Scientist: The target is a DUF493 domain-containing protein from a Bacteriovoracaceae bacterium, possibly just one domain of it: MAYFLYTKSPRIEYPCTWVYKLFGKSQDAIRGAVALIAAGRHYTLKPSRSSRNNRYHCMNLELRVMSDEDRRGLSDALGAHEEILLVL

The starting design is a 93-residue minibinder: DADEKIEIFELIAGVFDDESLSELAREMKRRIRSIVRQMRSGKSSEDIEAFLKAALAYFRRYARKQDEEDGSKGWSAESALSLLNFFASLFSQ

Predicted starting complex, target first:
């Protein structure tokens, strides 16, 4: 991992609306994970694409994020949940 | 197992087809499609992992340049590297 590539400040003006792409095997499980992790926050969560055999699903989570720490903390929490295979 | 890997890679590539994309996201899409082609042609896990490692090195350099120039929104170097690390983990088992 190229540690130095991540030492620069990103050019994101906060607060802003951010969209996470969440991948998992079950849309309902993804909804449950988001409800837990984003409890008390206003968000929209909508289906995006499902894979050819419906084995995998992408859902789009949209919400306001307040800082780099908030954005990364949400990404980390979502990615740590066992039902979420990947957060983009 | 190979079919399951192809399936999720195709899903991820398809997600990019639905979006107006930064140049970084377009390059990632091209590399995902290349990985799918390599898997379908029977390339070994070791060869595909080497391709992913080279892609990771490329995206580390490119992302630094991109962040300085346009201040990415919605898609970032973090997203590209997370995706590449996920792909690499699939081949490490």
């Amino acid at each position: 991992m190229a540690y130095f590539l991540y030492t620069k400040s990103p050019r994101i003006e906060y607060p802003c609306t951010w969209v996470y792409k969440l991948f998992g095997k079950s849309q309902d499980a993804i909804r449950g994970a988001v409800a837990l992790i984003a409890a008390g926050r206003h968000y929209t969560l909508k289906p995006s694409r499902s894979s050819r055999n419906n084995r995998y699903h992408c859902m789009n989570l949209e919400l306001r994020v307040m800082s780099d720490e908030d954005r990364r903390g949400l990404s980390d929490a979502l990615g740590a949940h066992e039902e979420i295979l990947l957060v983009l | 197992d190979a079919d399951e890997k192809i399936e999720i890679f195709e899903l991820i590539a398809g997600v990019f087809d639905d979006e107006s994309l930064s140049e970084l996201a377009r390059e990632m899409k091209r590399r995902i499609r290349s990985i799918v082609r390599q898997m379908r042609s029977g390339k070994s896990s070791e060869d595909i992992e080497a391709f992913l490692k080279a892609a990771l090195a490329y995206f580390r350099r490119y992302a630094r340049k991109q962040d300085e120039e346009d201040g990415s929104k919605g898609w970032s170097a973090e997203s590209a590297l997370s995706l590449l690390n996920f792909f690499a983990s699939l081949f490490s088992q």

How does it sit?

Colleague: The structures and binding outcomes here are all computational predictions, not experimental measurements. The binder's first helix lies across the target's strands and its S50 to Y56 loop. Binder I8, L11, I12 and V15 form a nonpolar face against residues including target F23 and Y56, while nearby acidic side chains pair with target K21, R49, R52 and R55. The binder's fourth helix meets target L85, L86, L88 and R71.

Scientist: The first candidate is E78D. Binder E78, in the fourth helix, forms a salt bridge with target R71. What does a shorter acid do?

Colleague: It ranks about the same, so the starting design remains the parent. D78 pairs with target R72 instead, and binder S79 settles against target L88. Either arginine seems an adequate partner.

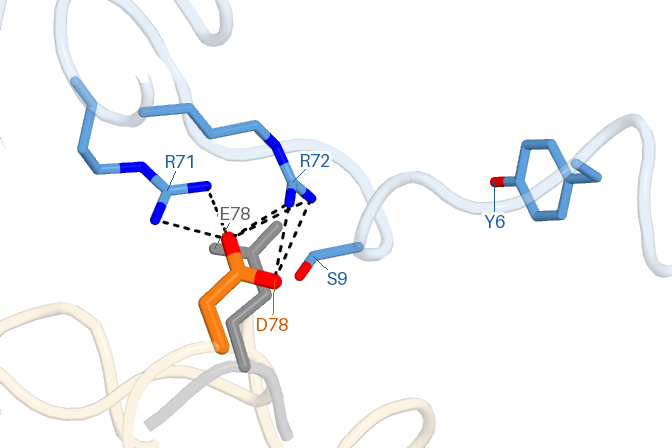
E78D near target R71 and R72, with the old side chain gray, the new one orange and target residues blue. Only one of the repeated predictions is pictured each time, with dashes for its possible hydrogen bonds; the text goes by what most predictions agree on, which may be fewer bonds.

Scientist: And F16Y? Binder F16, in the first helix, has no lasting contact with the target.

Colleague: That is predicted to be tolerated, with no gain. The tyrosine only grazes target L88, probably too lightly to matter.

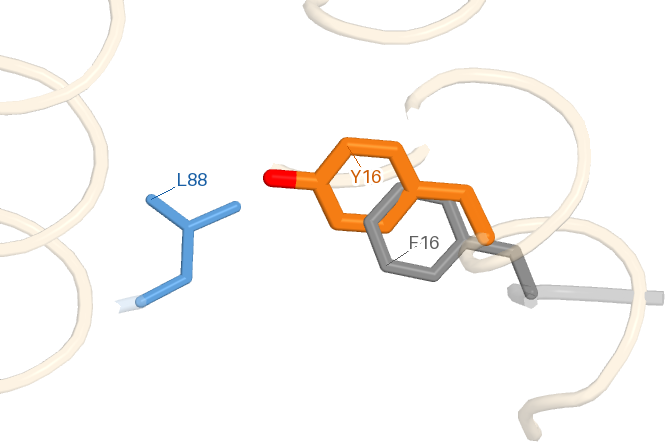
F16Y with target L88.

Scientist: Binder L81, in the fourth helix, also stays clear of the target. How does L81Y fare?

Colleague: The ranking hardly moves. The ring finds no partner either, though elsewhere binder D3 gains a salt bridge to target R55.

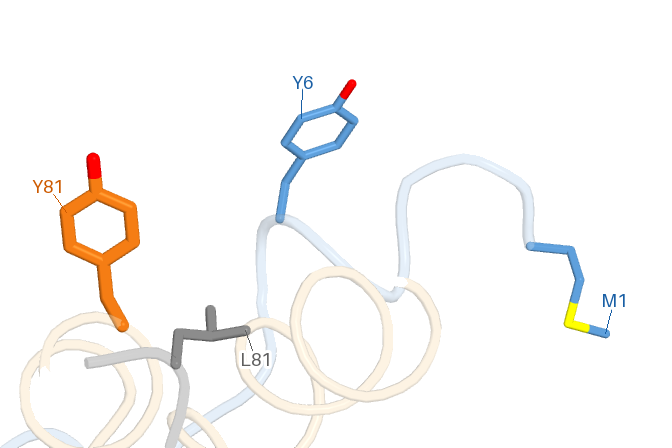
L81Y with target M1 and Y6.

Scientist: E68I removes a charge from the third helix, where the glutamate brushes target K8 and R11.

Colleague: It is expected neither to help nor to hurt. Isoleucine loses those faint contacts, which suggests they contribute little.

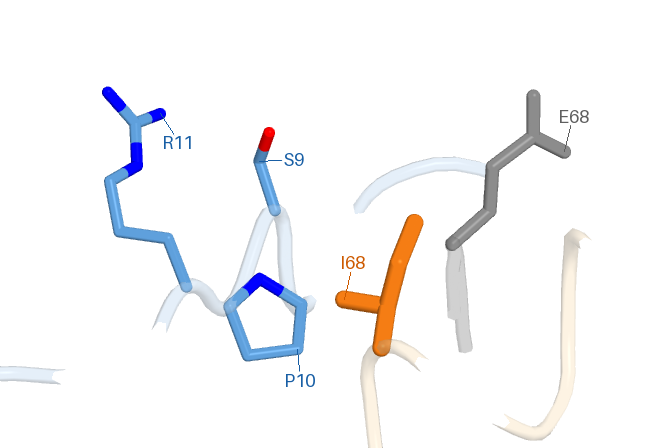
E68I near target S9, P10 and R11, with the old binder overlaid on the new pose.

Scientist: What about E19L? Binder E19 sits in a loop, resting against target K21 and forming a salt bridge with it.

Colleague: Predicted binding is much the same. Leucine only skims K21, the binder shifts, and its E78 loses the bridge to target R71. Both charge pairs appear dispensable, perhaps because water competes well for such contacts.

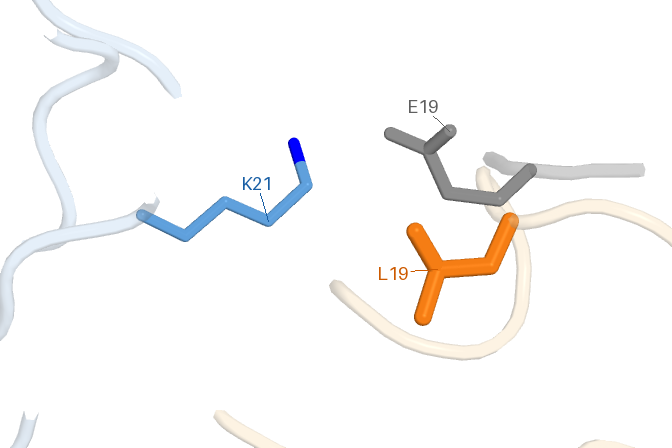
E19L beside target K21, with the old binder overlaid on the new pose.

Scientist: Next is A77T, at a fourth-helix alanine that doesn't engage the target.

Colleague: It ranks level with the parent. Threonine makes no contact either, and a change in pose takes binder L83 off target L88 at no evident cost.

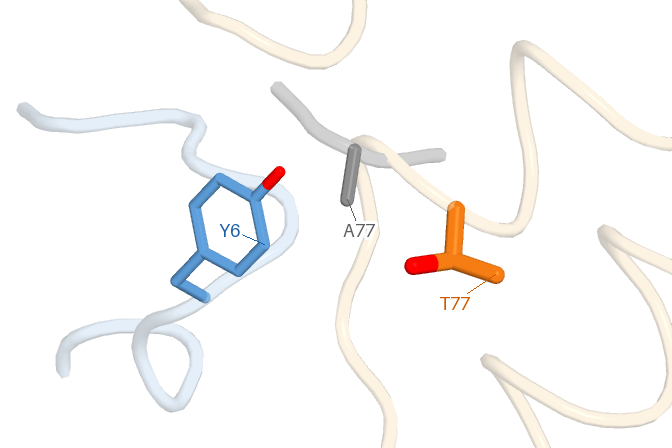
A77T with target Y6.

Scientist: Binder I12, in the first helix, lies against target F23 and L86. What happens with I12A?

Colleague: That candidate is a poorer predicted binder, so it is dropped. Alanine scarcely reaches F23 and loses L86. The pose moves and binder D3 picks up target R55, but that doesn't compensate. A methyl group probably leaves too much of this hydrophobic patch uncovered.

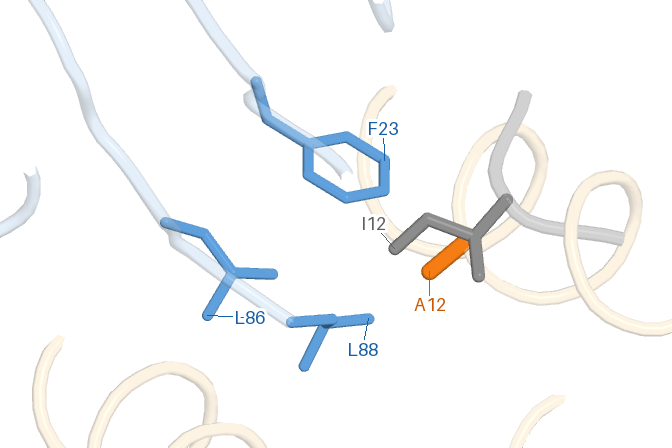
I12A with target F23, L86 and L88.

Scientist: D3H changes an aspartate near the start of that helix, which forms a salt bridge with target R52.

Colleague: The mutation is predicted to be tolerated. The binder repositions and histidine holds no target residue, so this bridge looks optional.

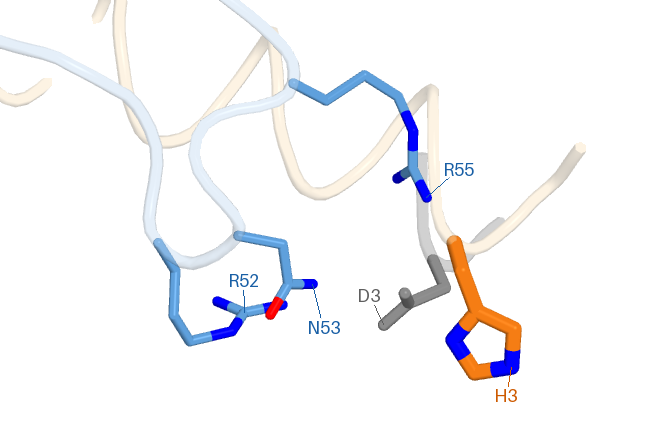
D3H near target R52, N53 and R55.

Scientist: And R60Y, in the third helix, where the arginine has no regular partner on the target?

Colleague: There is no real change in rank. Tyrosine has no partner either. In an altered pose, binder W75 trades target L88 for target I12 and W18, and binder E78 leans on target R72, with no net benefit.

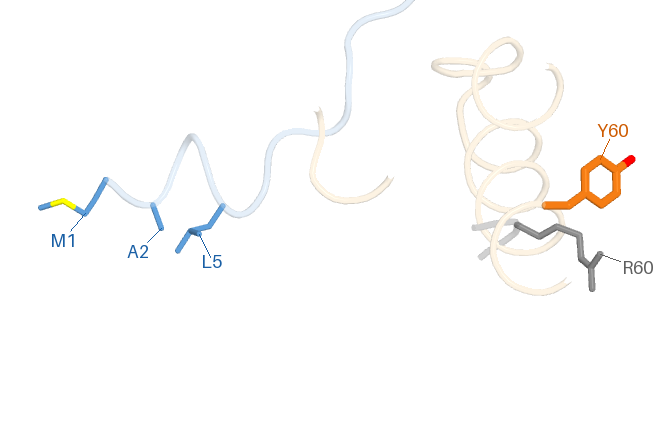
R60Y with target M1, A2 and L5.

Scientist: L81A returns to the fourth-helix leucine that stays off the target, this time shrinking it.

Colleague: It is an equally good predicted binder. Alanine touches nothing on the target, while binder E78 comes against target R72. With tyrosine also tolerated, size seems unimportant here.

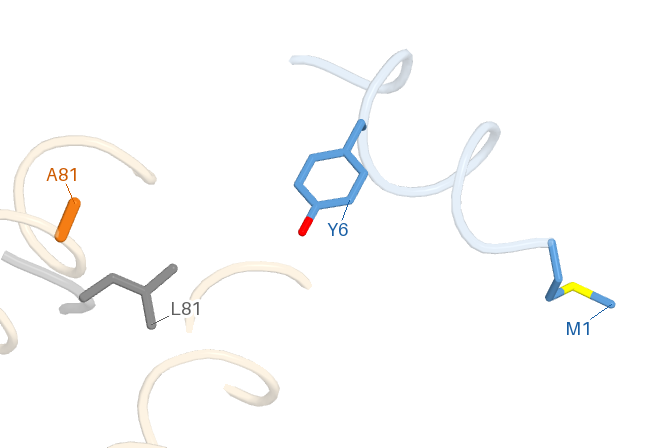
L81A with target M1 and Y6.

Scientist: Binder E10, in the first helix, has a salt bridge to target R52. What does E10W do?

Colleague: It is expected to hurt, and the parent stays. Tryptophan makes no lasting contact, and binder E7 loses a hydrogen bond to target N53. The acid may help hold this basic loop, although one substitution can't separate lost charge from added bulk.

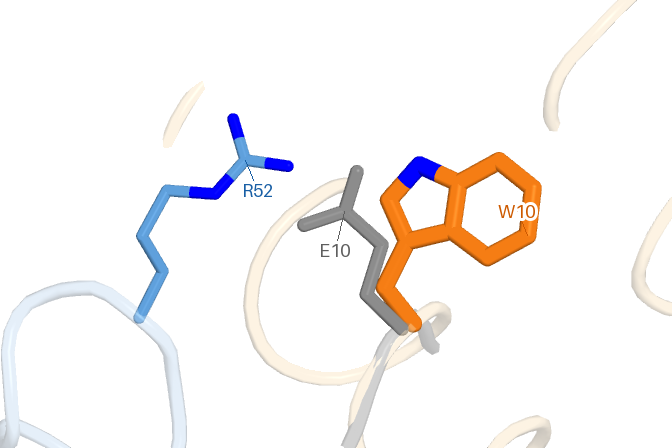
E10W with target R52.

Scientist: S79F puts a ring in the fourth helix, where serine just grazes target L88.

Colleague: It ranks alongside the parent. Phenylalanine nestles against target F4 and L88. As the binder moves, its F16 and A25 meet target L5, and its S22 forms a backbone hydrogen bond with that residue. But binder E19 no longer rests on target K21, nor binder W75 on L88, so gains and losses may cancel.

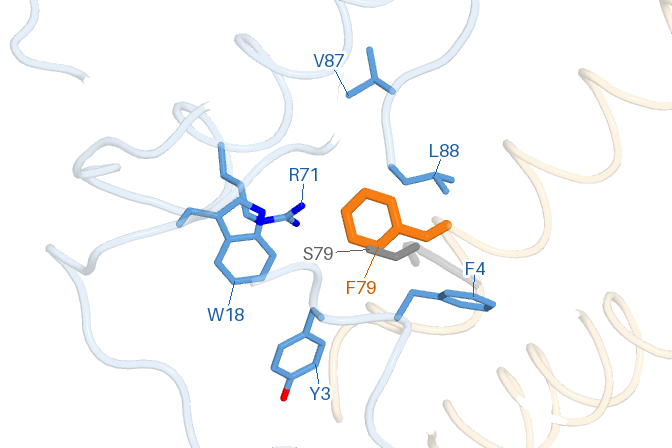
S79F among target Y3, F4, W18, R71, V87 and L88.

Scientist: What about K73R, at a binder loop lysine with no persistent target contact?

Colleague: Predicted binding is essentially unchanged. Arginine keeps the charge and brushes target W18. The pose adjusts, parting binder W75 from target L88 and binder E78 from target R71, so neither contact seems essential.

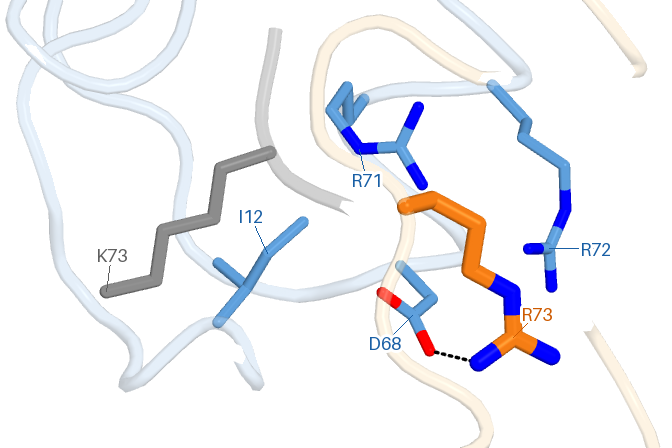
K73R near target I12, D68, R71 and R72, with the old binder overlaid on the new pose.

Scientist: Binder L11, in the first helix, is surrounded by target F23, R49, S50, S51, Y56 and H57. How does L11Y do?

Colleague: It is predicted to bind more weakly and isn't kept. Tyrosine retains those neighbors and adds hydrogen bonds to the backbone of target R49 and C58, while binder F16 reaches target L88. However, the binder is displaced, and its E7 loses both its hold on target S51 and its hydrogen bond to the R55 backbone. The ring probably fits this pocket less well than leucine.

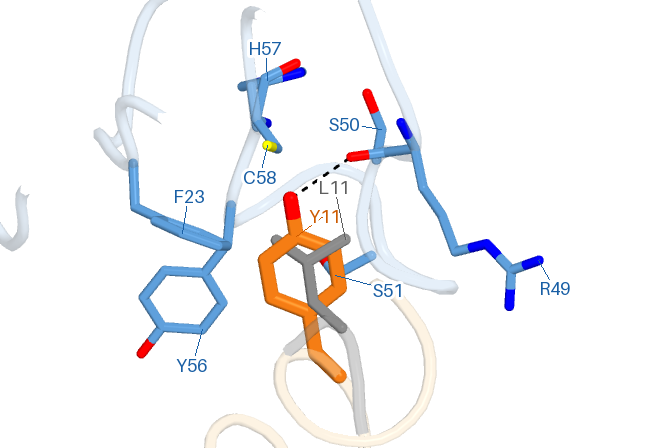
L11Y among target F23, R49, S50, S51, Y56, H57 and C58.

Scientist: A2R changes the beginning of the first helix, where the alanine is out of contact with the target.

Colleague: This candidate ranks better and becomes the parent. The arginine doesn't engage the target either. The pose changes, with binder V15 leaving target C58 and binder E19 losing target K21 altogether. The contacts don't explain the improvement.

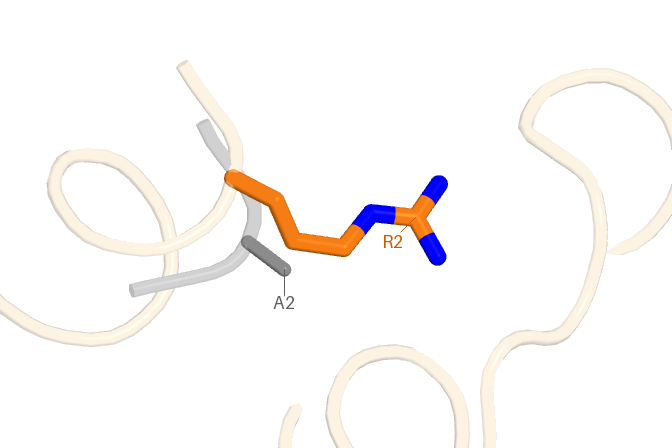
A2R, with no target residue close enough to be drawn.

Scientist: On that parent, what does I8L do? Binder I8, in the first helix, rests against target Y56.

Colleague: It is predicted to bind more tightly, so the parent now carries A2R+I8L. Leucine still lies against Y56, in a shifted pose. Its branch point is farther from the backbone, which may suit the tyrosine ring, and leucine generally favors helices more than isoleucine does. Both explanations are inferences.

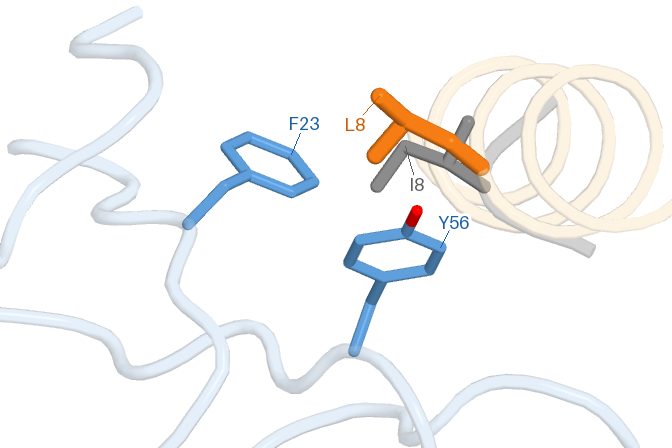
I8L with target F23 and Y56.

Scientist: Then G14E, in the same helix. The glycine's backbone forms a hydrogen bond with target R49.

Colleague: The rank stays about level, so the parent is unchanged. Glutamate lies along R49 and forms a salt bridge with it. The binder shifts, and its S22 bonds to the backbone of target F4. The bridge may simply replace the backbone bond that is lost.

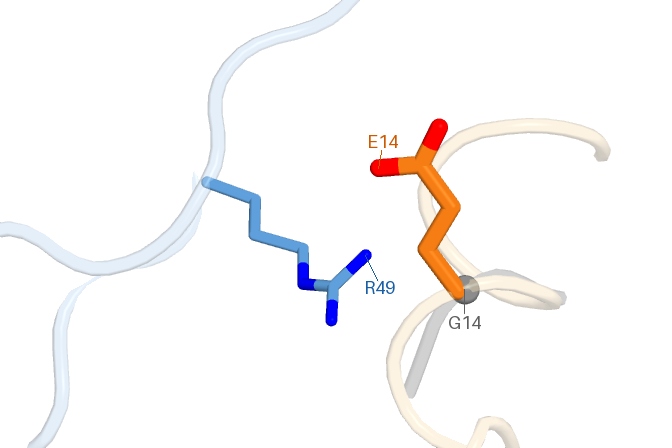
G14E with target R49.

Scientist: I12L revisits the binder isoleucine that covers target F23 and L86.

Colleague: It is predicted to be tolerated, without an advantage that would carry it forward. The pose moves, and leucine keeps F23 but lets go of L86. Taken with the alanine result, this suggests that enough nonpolar bulk against F23 matters more than its exact shape.

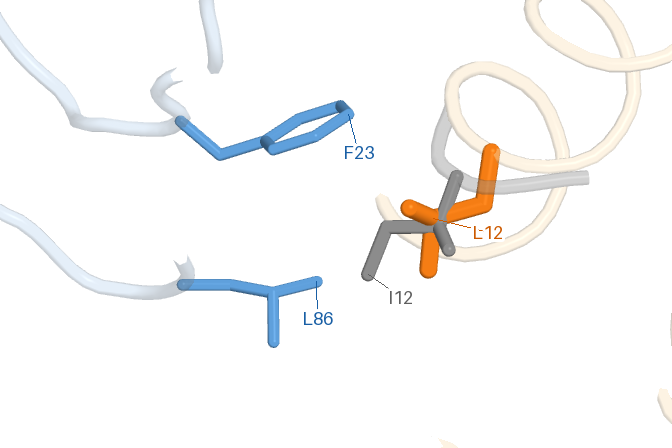
I12L with target F23 and L86.

Scientist: And L11F, at the binder leucine enclosed by target F23, R49, S50, S51, Y56 and H57?

Colleague: That is predicted to be severely damaging. Phenylalanine keeps those neighbors and adds target C58, and in the shifted pose binder E4 gains a backbone hydrogen bond to target Y56. Both aromatic replacements add contacts yet rank worse, so the pocket probably prefers leucine's smaller, more flexible shape. Tyrosine's hydrogen bonds might soften its penalty.

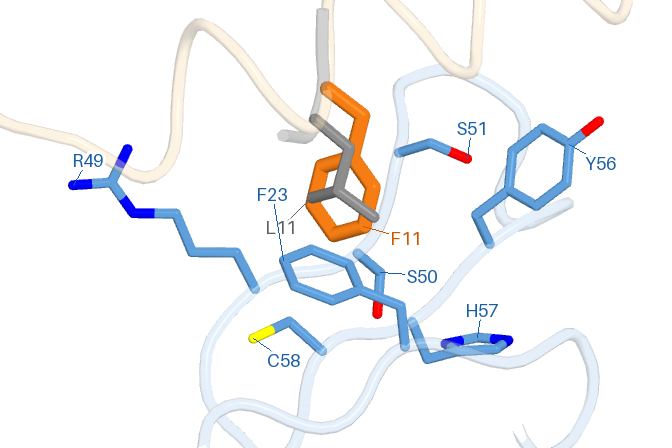
L11F among target F23, R49, S50, S51, Y56, H57 and C58.

Scientist: Which design is best overall?

Colleague: A2R+I8L, which ranks far better than the start and has a confidently predicted interface: DRDEKIELFELIAGVFDDESLSELAREMKRRIRSIVRQMRSGKSSEDIEAFLKAALAYFRRYARKQDEEDGSKGWSAESALSLLNFFASLFSQ

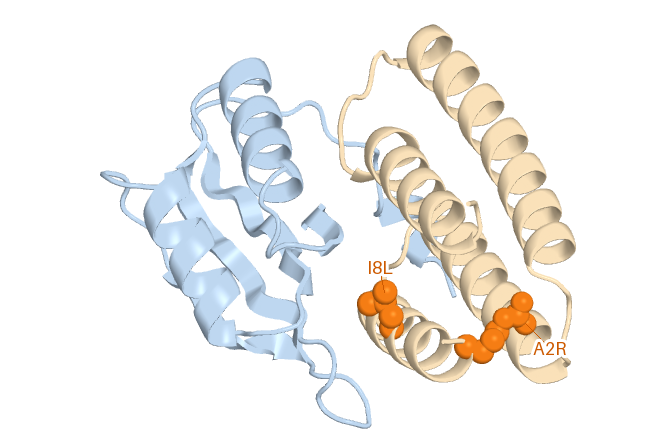
The final complex, with the target pale blue, the binder pale orange and the side chains changed by A2R+I8L as orange spheres.

Scientist: So what does this target want from a binder?

Colleague: The predictions favor a helix with an aliphatic face bordered by acids. On the binder, that means leucine at 8 against target Y56, leucine at 11 in the pocket between target F23 and the R49 to H57 stretch, and isoleucine or leucine at 12 against F23. Binder V15 extends that face to target K21.

Around it, binder E4 pairs with target R55, E10 with R52 and D17 with R49, while binder E7 bonds to target S51, N53 and R55. Of these acids, only E10 is probed by a mutation. Arginine at binder position 2 is favored for reasons the contacts don't reveal.

The fourth helix adds binder L83 and F86 against target L86, and binder E78 against target R71 and R72, but the mutations tried in that helix make little difference. The predictions argue against aromatic rings at binder position 11, alanine at 12 and tryptophan in place of E10, and against assuming that extra contacts make a better design.